# What does ThiS ask of a nanobody?

The surface this nanobody covers is a largely hydrophobic patch of beta strands, bordered by loops and a helix that carry charged side chains. It belongs to the bacterial sulfur carrier protein ThiS. Every structure and change in binding described here is computed, not measured.

Target sequence: MRIKVNGEEREILSPLSLQEYLDSLGLSERRVVVEYNGEILSKEAWPNTTLKDGDRLEIVHFVGGG

Starting nanobody, a 116-residue VHH: EVQLQASGGGLVQAGGSLRLSCAASRSKIRLILMGWYRQAPGKQRELVASIDIYGDAEYPDSVKGRFAISRDNAENTVYLQMNSLKPEDTAVYYCNTRTMSGEEFWGQGTQVTVSS

In silico complex, binder last:
Amino acid sequence: MRIKVNGEEREILSPLSLQEYLDSLGLSERRVVVEYNGEILSKEAWPNTTLKDGDRLEIVHFVGGG
Amino acid sequence: EVQLQASGGGLVQAGGSLRLSCAASRSKIRLILMGWYRQAPGKQRELVASIDIYGDAEYPDSVKGRFAISRDNAENTVYLQMNSLKPEDTAVYYCNTRTMSGEEFWGQGTQVTVSS
């Protein structure tokens, strides 16, 4: 299936949850905000959201420490 | 356009407390990061606290354990509870916000003065 992440097409070979996808990108332990099809999802929703063909993600991560 | 109105500054004795608030003019805009910066005369502006839309906060070591940031997502309002204030906390405090698209907005600032 194909999804759009930050405006770029990505191919995913098997069904993944949003949590599993973020894990595969190394973003699970980083400070990020995720917008799924125009809606900002709570972190509790990430493991329960299965990515589908044509889905759109915007991922913003906050670099730096404080 | 988002306008930020900060309030709650003033004069307080060392060891005292103040609570700052900052309200955004547009309640429907999603502000994914809100925070407070401060600038003392002759110094660079520095981050004091930030809180994201999920409620996760970050602080520099200079204020950790003394300051607490919180936000009201429904009102697009951010708060800074400042406890155990020291003279070195004297500065102008500015609120700052950021949208999902990367737009950034700043408040006018509020003076905090901590006397010994």

Residues are numbered sequentially along each chain, not by an antibody scheme. Each trial changes the parent sequence, meaning the best binder so far.

## Trial 1

The binder's CDR2 residue Ile51 grazes target Arg31, with which binder Glu58 forms a salt bridge. Is predicted complex formation favoured or disfavoured by I51W/E58Q?

Strongly disfavoured, so the parent sequence stays. No reliable binding position emerges. The bulky tryptophan may distort CDR2, though its effect cannot be separated from the glutamine's.

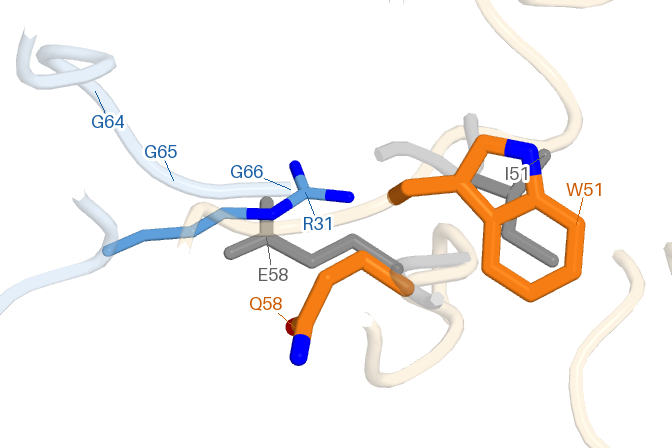
I51W/E58Q laid onto the earlier pose near target Arg31 and Gly64 to Gly66, with old side chains grey, new ones orange and target residues blue. These views use one predicted model apiece and draw its polar contacts as dashes; the text counts only contacts that most of the models share.

## Trial 2

Binder Ala57 only brushes target Arg31, the salt-bridge partner of binder Glu58. If A57P/E58W were the only difference from the parent sequence, would predicted binding remain the same?

No, it would increase greatly, and both changes are kept. Pro57 makes no lasting contact, while Trp58 leaves Arg31 to lie against Gly64 and Gly65 in the target's tail. Binder Leu47 and Ser50 also engage Gly65, and binder Asp52 shifts its packing from Arg31 to target Phe62. Glycines leave their backbone exposed, which probably suits a broad, flat ring.

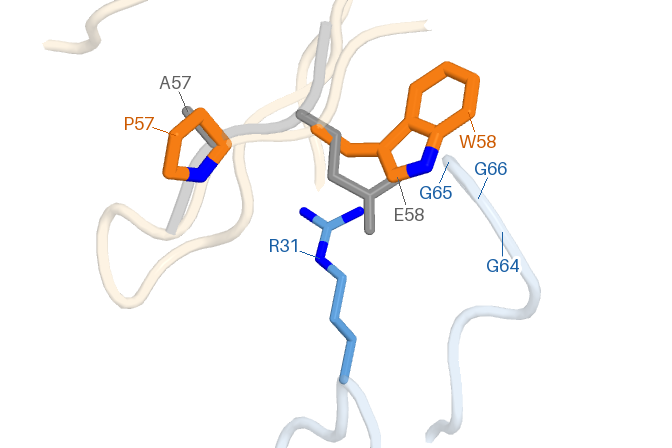
A57P/E58W with target Arg31 and Gly64 to Gly66.

## Trial 3

Binder Ile29, in CDR1, has no regular target partner, while Trp58 covers the target's tail. In which direction does I29L/W58E push predicted binding?

Sharply downward, and neither change is kept. Leu29 makes no lasting contact either. Binder Glu58 regains its salt bridge to target Arg31, but the ring's packing and binder Ser50's hydrogen bond to the tail disappear. This suggests that covering the tail is worth more than that charge pair.

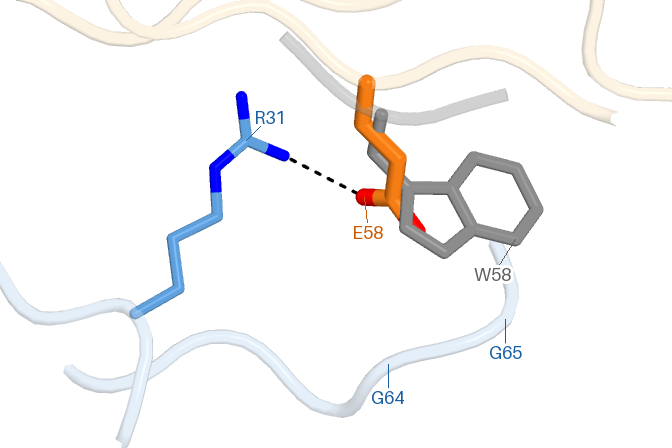
W58E with target Arg31, Gly64 and Gly65.

## Trial 4

In CDR1, binder Arg30 forms a salt bridge with target Glu35, bonds to the Gly38 backbone and rests on Ile40. Binder Ile51 skims target Arg31. Does R30Y/I51V favour or disfavour the modelled complex?

It favours it, and both changes join the parent sequence. Tyr30 lies against target Glu39 and Ile40 and hydrogen-bonds to the Ile40 backbone. Val51 remains marginal, and binder Ser50 loses its bond to Arg31. The ring's fit along the target backbone plausibly explains the gain, though Val51 may contribute.

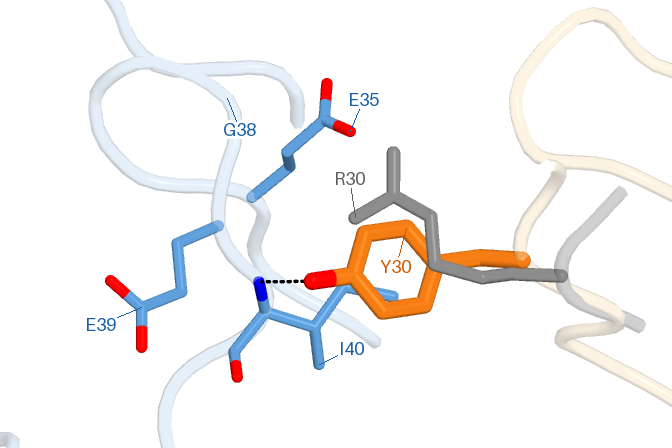
R30Y with target Glu35, Gly38, Glu39 and Ile40.

## Trial 5

Binder Ile32, in CDR1, sits on target Val33, Val60 and Phe62, and Met100 in CDR3 meets target Glu35, Glu58 and Val60. Would predicted binding remain the same with I32V/M100Y?

No, it would fall steeply, so the pair is dropped. Val32 no longer reaches Val60, and Tyr100 loses Glu35. Binder Tyr30 gives up its backbone bond, although Ser50 regains target Arg31. Shrinking one side chain while stiffening another probably spoils the fit around Val60.

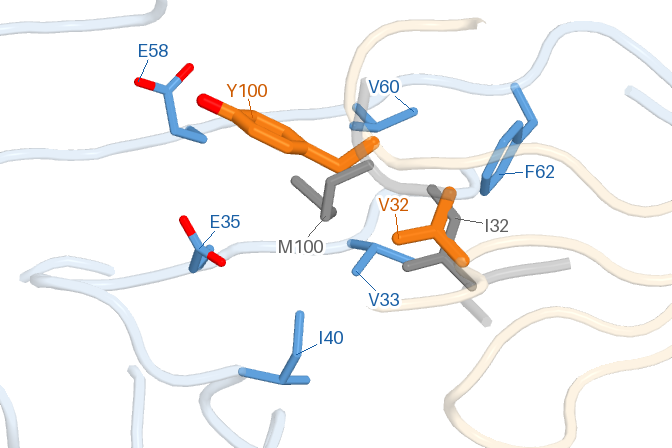
I32V/M100Y with target Val33, Glu35, Glu58, Val60 and Phe62.

## Trial 6

Binder Ile32 spans the target's hydrophobic patch, and Trp58 lies along the target's tail. Which way does I32V/W58Y move computed binding?

Downward, and the parent sequence stands. Tyr58 still covers target Gly64 and Gly65, whereas Val32 again misses target Val60. Valine's shorter reach is the likelier cause, but the smaller ring may also cost something.

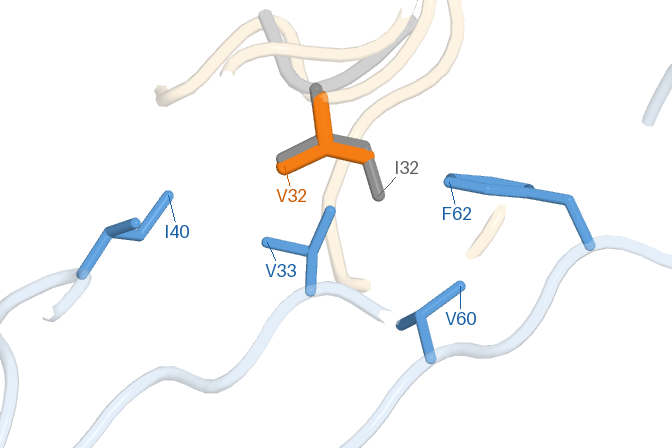
I32V with target Val33, Ile40, Val60 and Phe62.

## Trial 7

In CDR2, binder Ser50 hydrogen-bonds to the backbone of target Gly65, while Asp52 pairs with target Arg31 and touches Phe62. Is predicted complex formation favoured or disfavoured by S50G/D52E?

Heavily disfavoured, and the changes are discarded. The variant cannot be placed with confidence. Glycine removes the bonding hydroxyl, and glutamate may carry its charge too far out for the salt bridge.

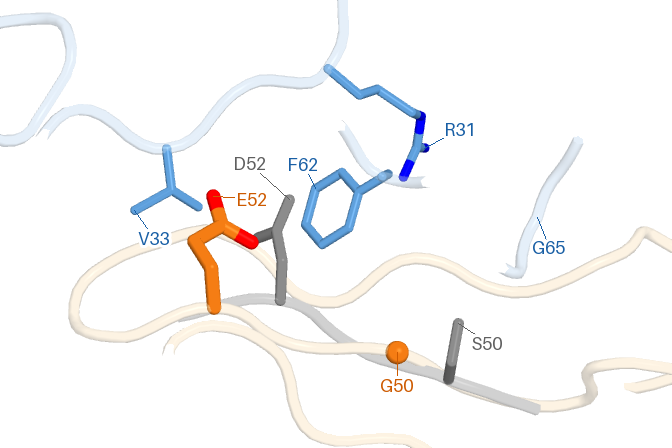
S50G/D52E with target Arg31, Val33, Phe62 and Gly65.

## Trial 8

Binder Asp52 pairs with target Arg31, and its neighbour Ile53 rests on target Val33 and Ile40. With D52N/I53T as the only difference, would modelled binding hold steady?

No, it would decrease greatly, leaving the parent sequence in place. There is no dependable structure to inspect. Asparagine lacks the charge for a salt bridge, and threonine is smaller and more polar than isoleucine, so either could be responsible.

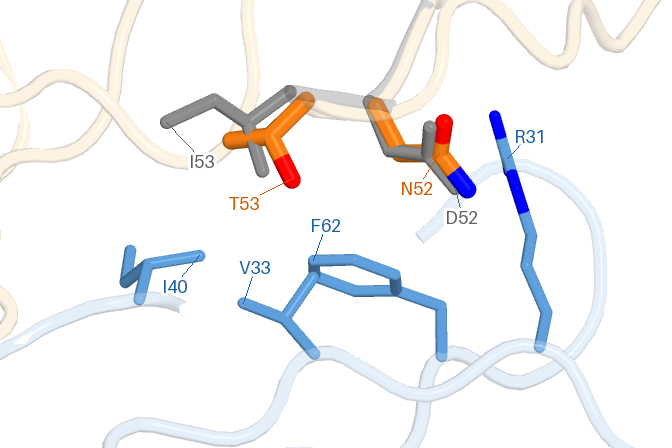
D52N/I53T laid onto the earlier pose, with target Arg31, Val33, Ile40 and Phe62.

## Trial 9

Binder Ile32 and Asp52 both touch target Phe62, besides engaging the target's valines and Arg31 respectively. In which direction does I32P/D52G push predicted binding?

Far downward, so neither is retained. The bound arrangement is uncertain. Proline may bend CDR1 away from the hydrophobic patch, and glycine offers the arginine no charged partner.

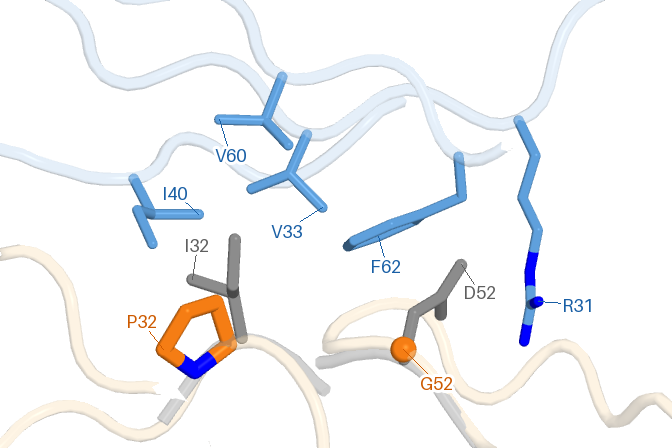
I32P/D52G laid onto the earlier pose, with target Arg31, Val33, Val60 and Phe62.

## Trial 10

Binder Ile32 and Ile53 share target Val33, the former also reaching Val60 and Phe62, the latter Ile40. Is the computed complex favoured or disfavoured by I32V/I53L?

Strongly disfavoured, and the pair is set aside. Val32 loses Val60, and Leu53 only grazes Val33 and Ile40. Binder Tyr30 and Met100 shed contacts too. Both replacements are hydrophobic, so this patch appears sensitive to side-chain length and branching.

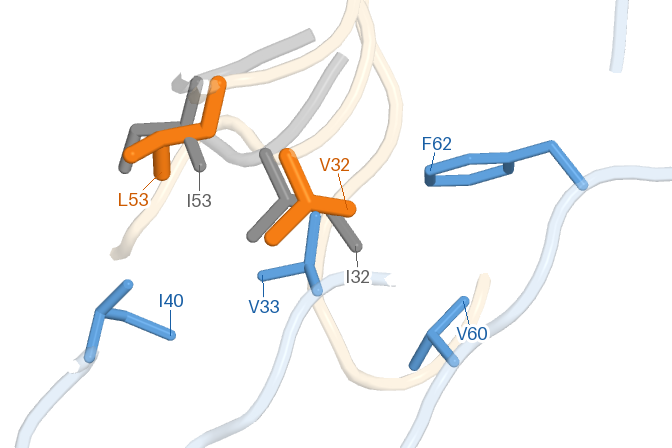
I32V/I53L with target Val33, Ile40, Val60 and Phe62.

## Trial 11

In CDR2, binder Tyr54 nestles among target Val33, Ile40, Lys43 and Trp46, bonding to the backbones of Val34 and Leu41. Binder Pro57 brushes target Arg31. Would Y54F/P57L leave predicted binding the same?

No, it would drop sharply, and the parent sequence stays. No trustworthy placement is found. Phenylalanine lacks the hydroxyl that probably anchors the ring to the target backbone, though losing proline's rigidity could also matter.

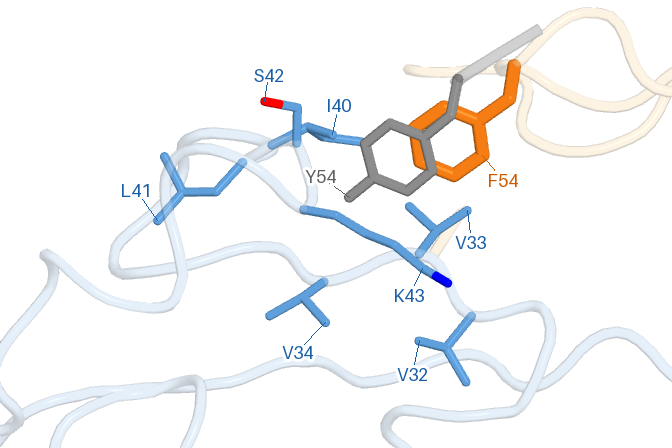
Y54F with target Val33, Val34, Ile40, Leu41 and Lys43.

## Trial 12

Binder Asp56, in CDR2, hydrogen-bonds through its backbone to target Arg31, which binder Pro57 scarcely reaches. Which way does D56L/P57V push modelled binding?

Downward, so the changes are not adopted. Leu56 keeps the backbone bond and adds packing against Arg31, Val57 stays peripheral, and binder Leu33 gains target Gly66. These contacts do not explain the decline. Removing a negative charge near target Arg31 and Lys43 is one possible cause.

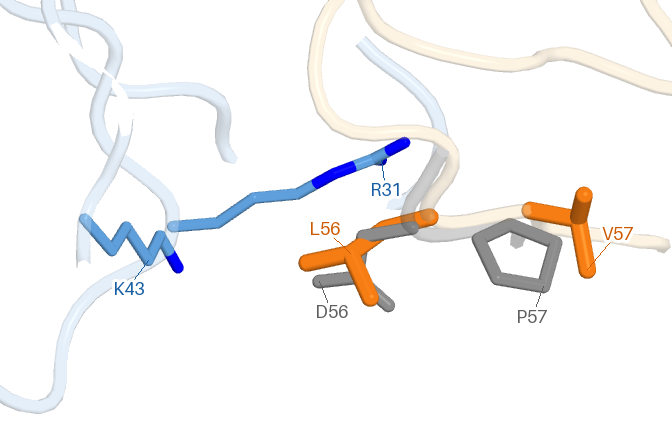
D56L/P57V with target Arg31 and Lys43.

## Trial 13

Binder Lys28, in CDR1, makes no persistent contact, and Asp56 offers its backbone to target Arg31. Is predicted complex formation favoured or disfavoured by K28G/D56E?

Favoured, and both changes are carried forward. Gly28 finds no regular partner, Glu56 keeps the backbone bond, and binder Tyr54 loses its bond to target Leu41. The contacts leave the gain unexplained, though altered charge or CDR1 flexibility may play a part.

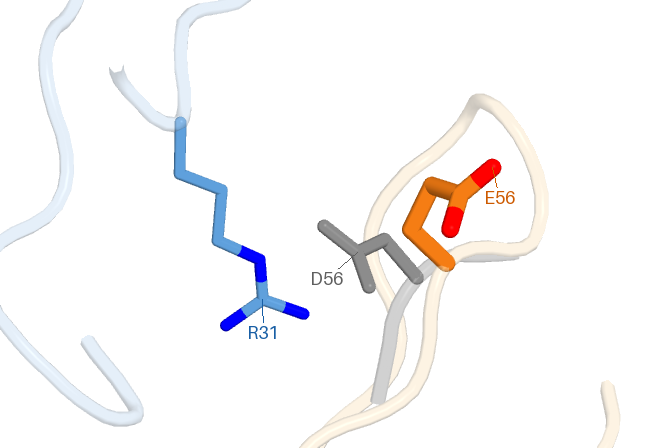
D56E with target Arg31.

## Trial 14

Binder Asp52 pairs with target Arg31, while Met100 lies across target Glu35, Glu58 and Val60. If D52R/M100K were the only difference, would computed binding remain the same?

No, it would decrease greatly, and both are dropped. The variant has no convincing bound position. Arg52 probably repels target Arg31, and lysine, despite the nearby glutamates, may suit Val60 less well than methionine does.

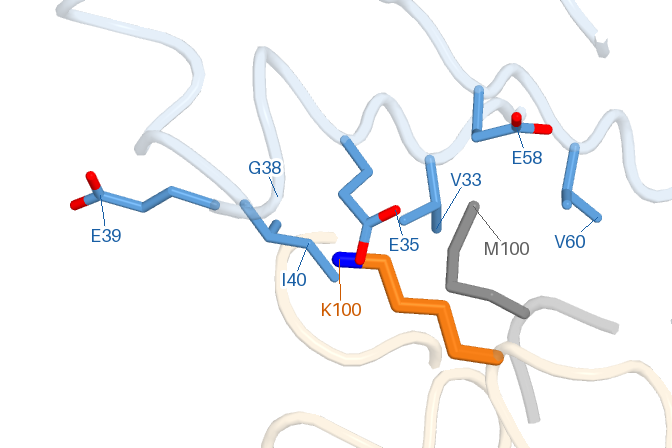
M100K laid onto the earlier pose, with target Val33, Glu35, Glu58 and Val60.

## Trial 15

Binder Tyr30 and Tyr54 both lean on target Ile40 and bond to the target backbone, at Ile40 and Val34 respectively. In which direction does Y30R/Y54R push predicted binding?

Steeply downward, so the tyrosines stay. No reliable contacts can be assigned. Since earlier designs accommodate Arg30, suspicion falls mainly on Arg54, which puts a flexible, positive side chain near target Lys43.

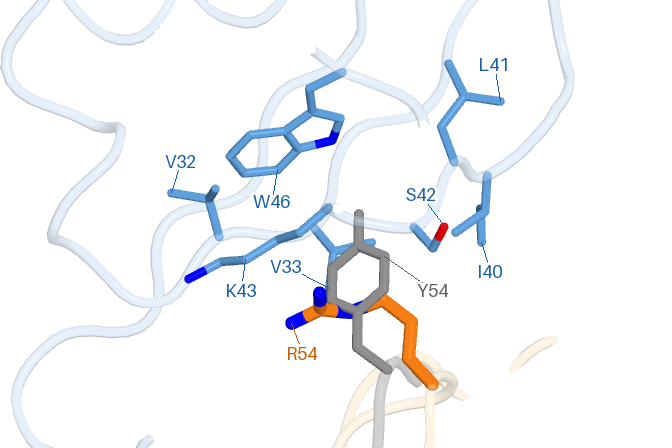
Y54R with target Val33, Ile40, Lys43 and Trp46.

## Trial 16

Binder Ser50 hydrogen-bonds to target Arg31 and the Gly65 backbone, while Ile53 covers target Val33 and Ile40. Does S50E/I53K favour or disfavour the modelled complex?

It strongly disfavours it, and the parent sequence is retained. How this variant would sit is unclear. Glutamate may crowd the space by the target's tail, and lysine would bring a charge onto hydrophobic surface.

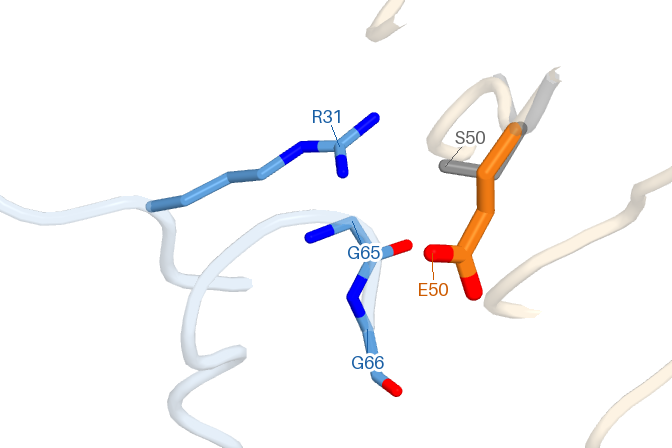
S50E laid onto the earlier pose, with target Arg31, Gly65 and Gly66.

## Which design comes out best?

The design from trial 13 does, with predicted binding far better than the start and a confidently modelled interface. It carries K28G/R30Y/I51V/D56E/A57P/E58W.

Final sequence: EVQLQASGGGLVQAGGSLRLSCAASRSGIYLILMGWYRQAPGKQRELVASVDIYGEPWYPDSVKGRFAISRDNAENTVYLQMNSLKPEDTAVYYCNTRTMSGEEFWGQGTQVTVSS

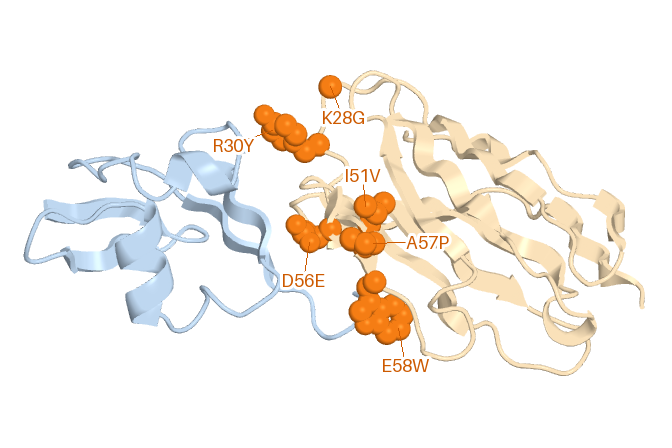
The whole final complex, with the target pale blue, the binder pale orange and side chains that differ from the start as orange spheres.

## What does this target want from a binder?

The predictions favour a closely fitted hydrophobic centre, with binder Ile32, Leu33, Ile53 and Met100 covering target Val33, Ile40, Val60 and Phe62. Around it they favour aromatic residues that meet target backbone: hydrogen-bonding tyrosines at binder positions 30 and 54, and tryptophan at 58, which joins framework Leu47 against the glycine tail. Target Arg31 is best served by a small hydroxyl side chain at binder position 50 and aspartate at 52, perhaps helped by an acidic residue at 56.

Because the changes come in pairs, each single-position preference is an inference. Together, the predictions argue against shortening or rebranching the central isoleucines, removing the Tyr54 hydroxyl, replacing Asp52, adding bulk at binder positions 50 or 51, and placing positive charge on the hydrophobic patch or beside target Arg31.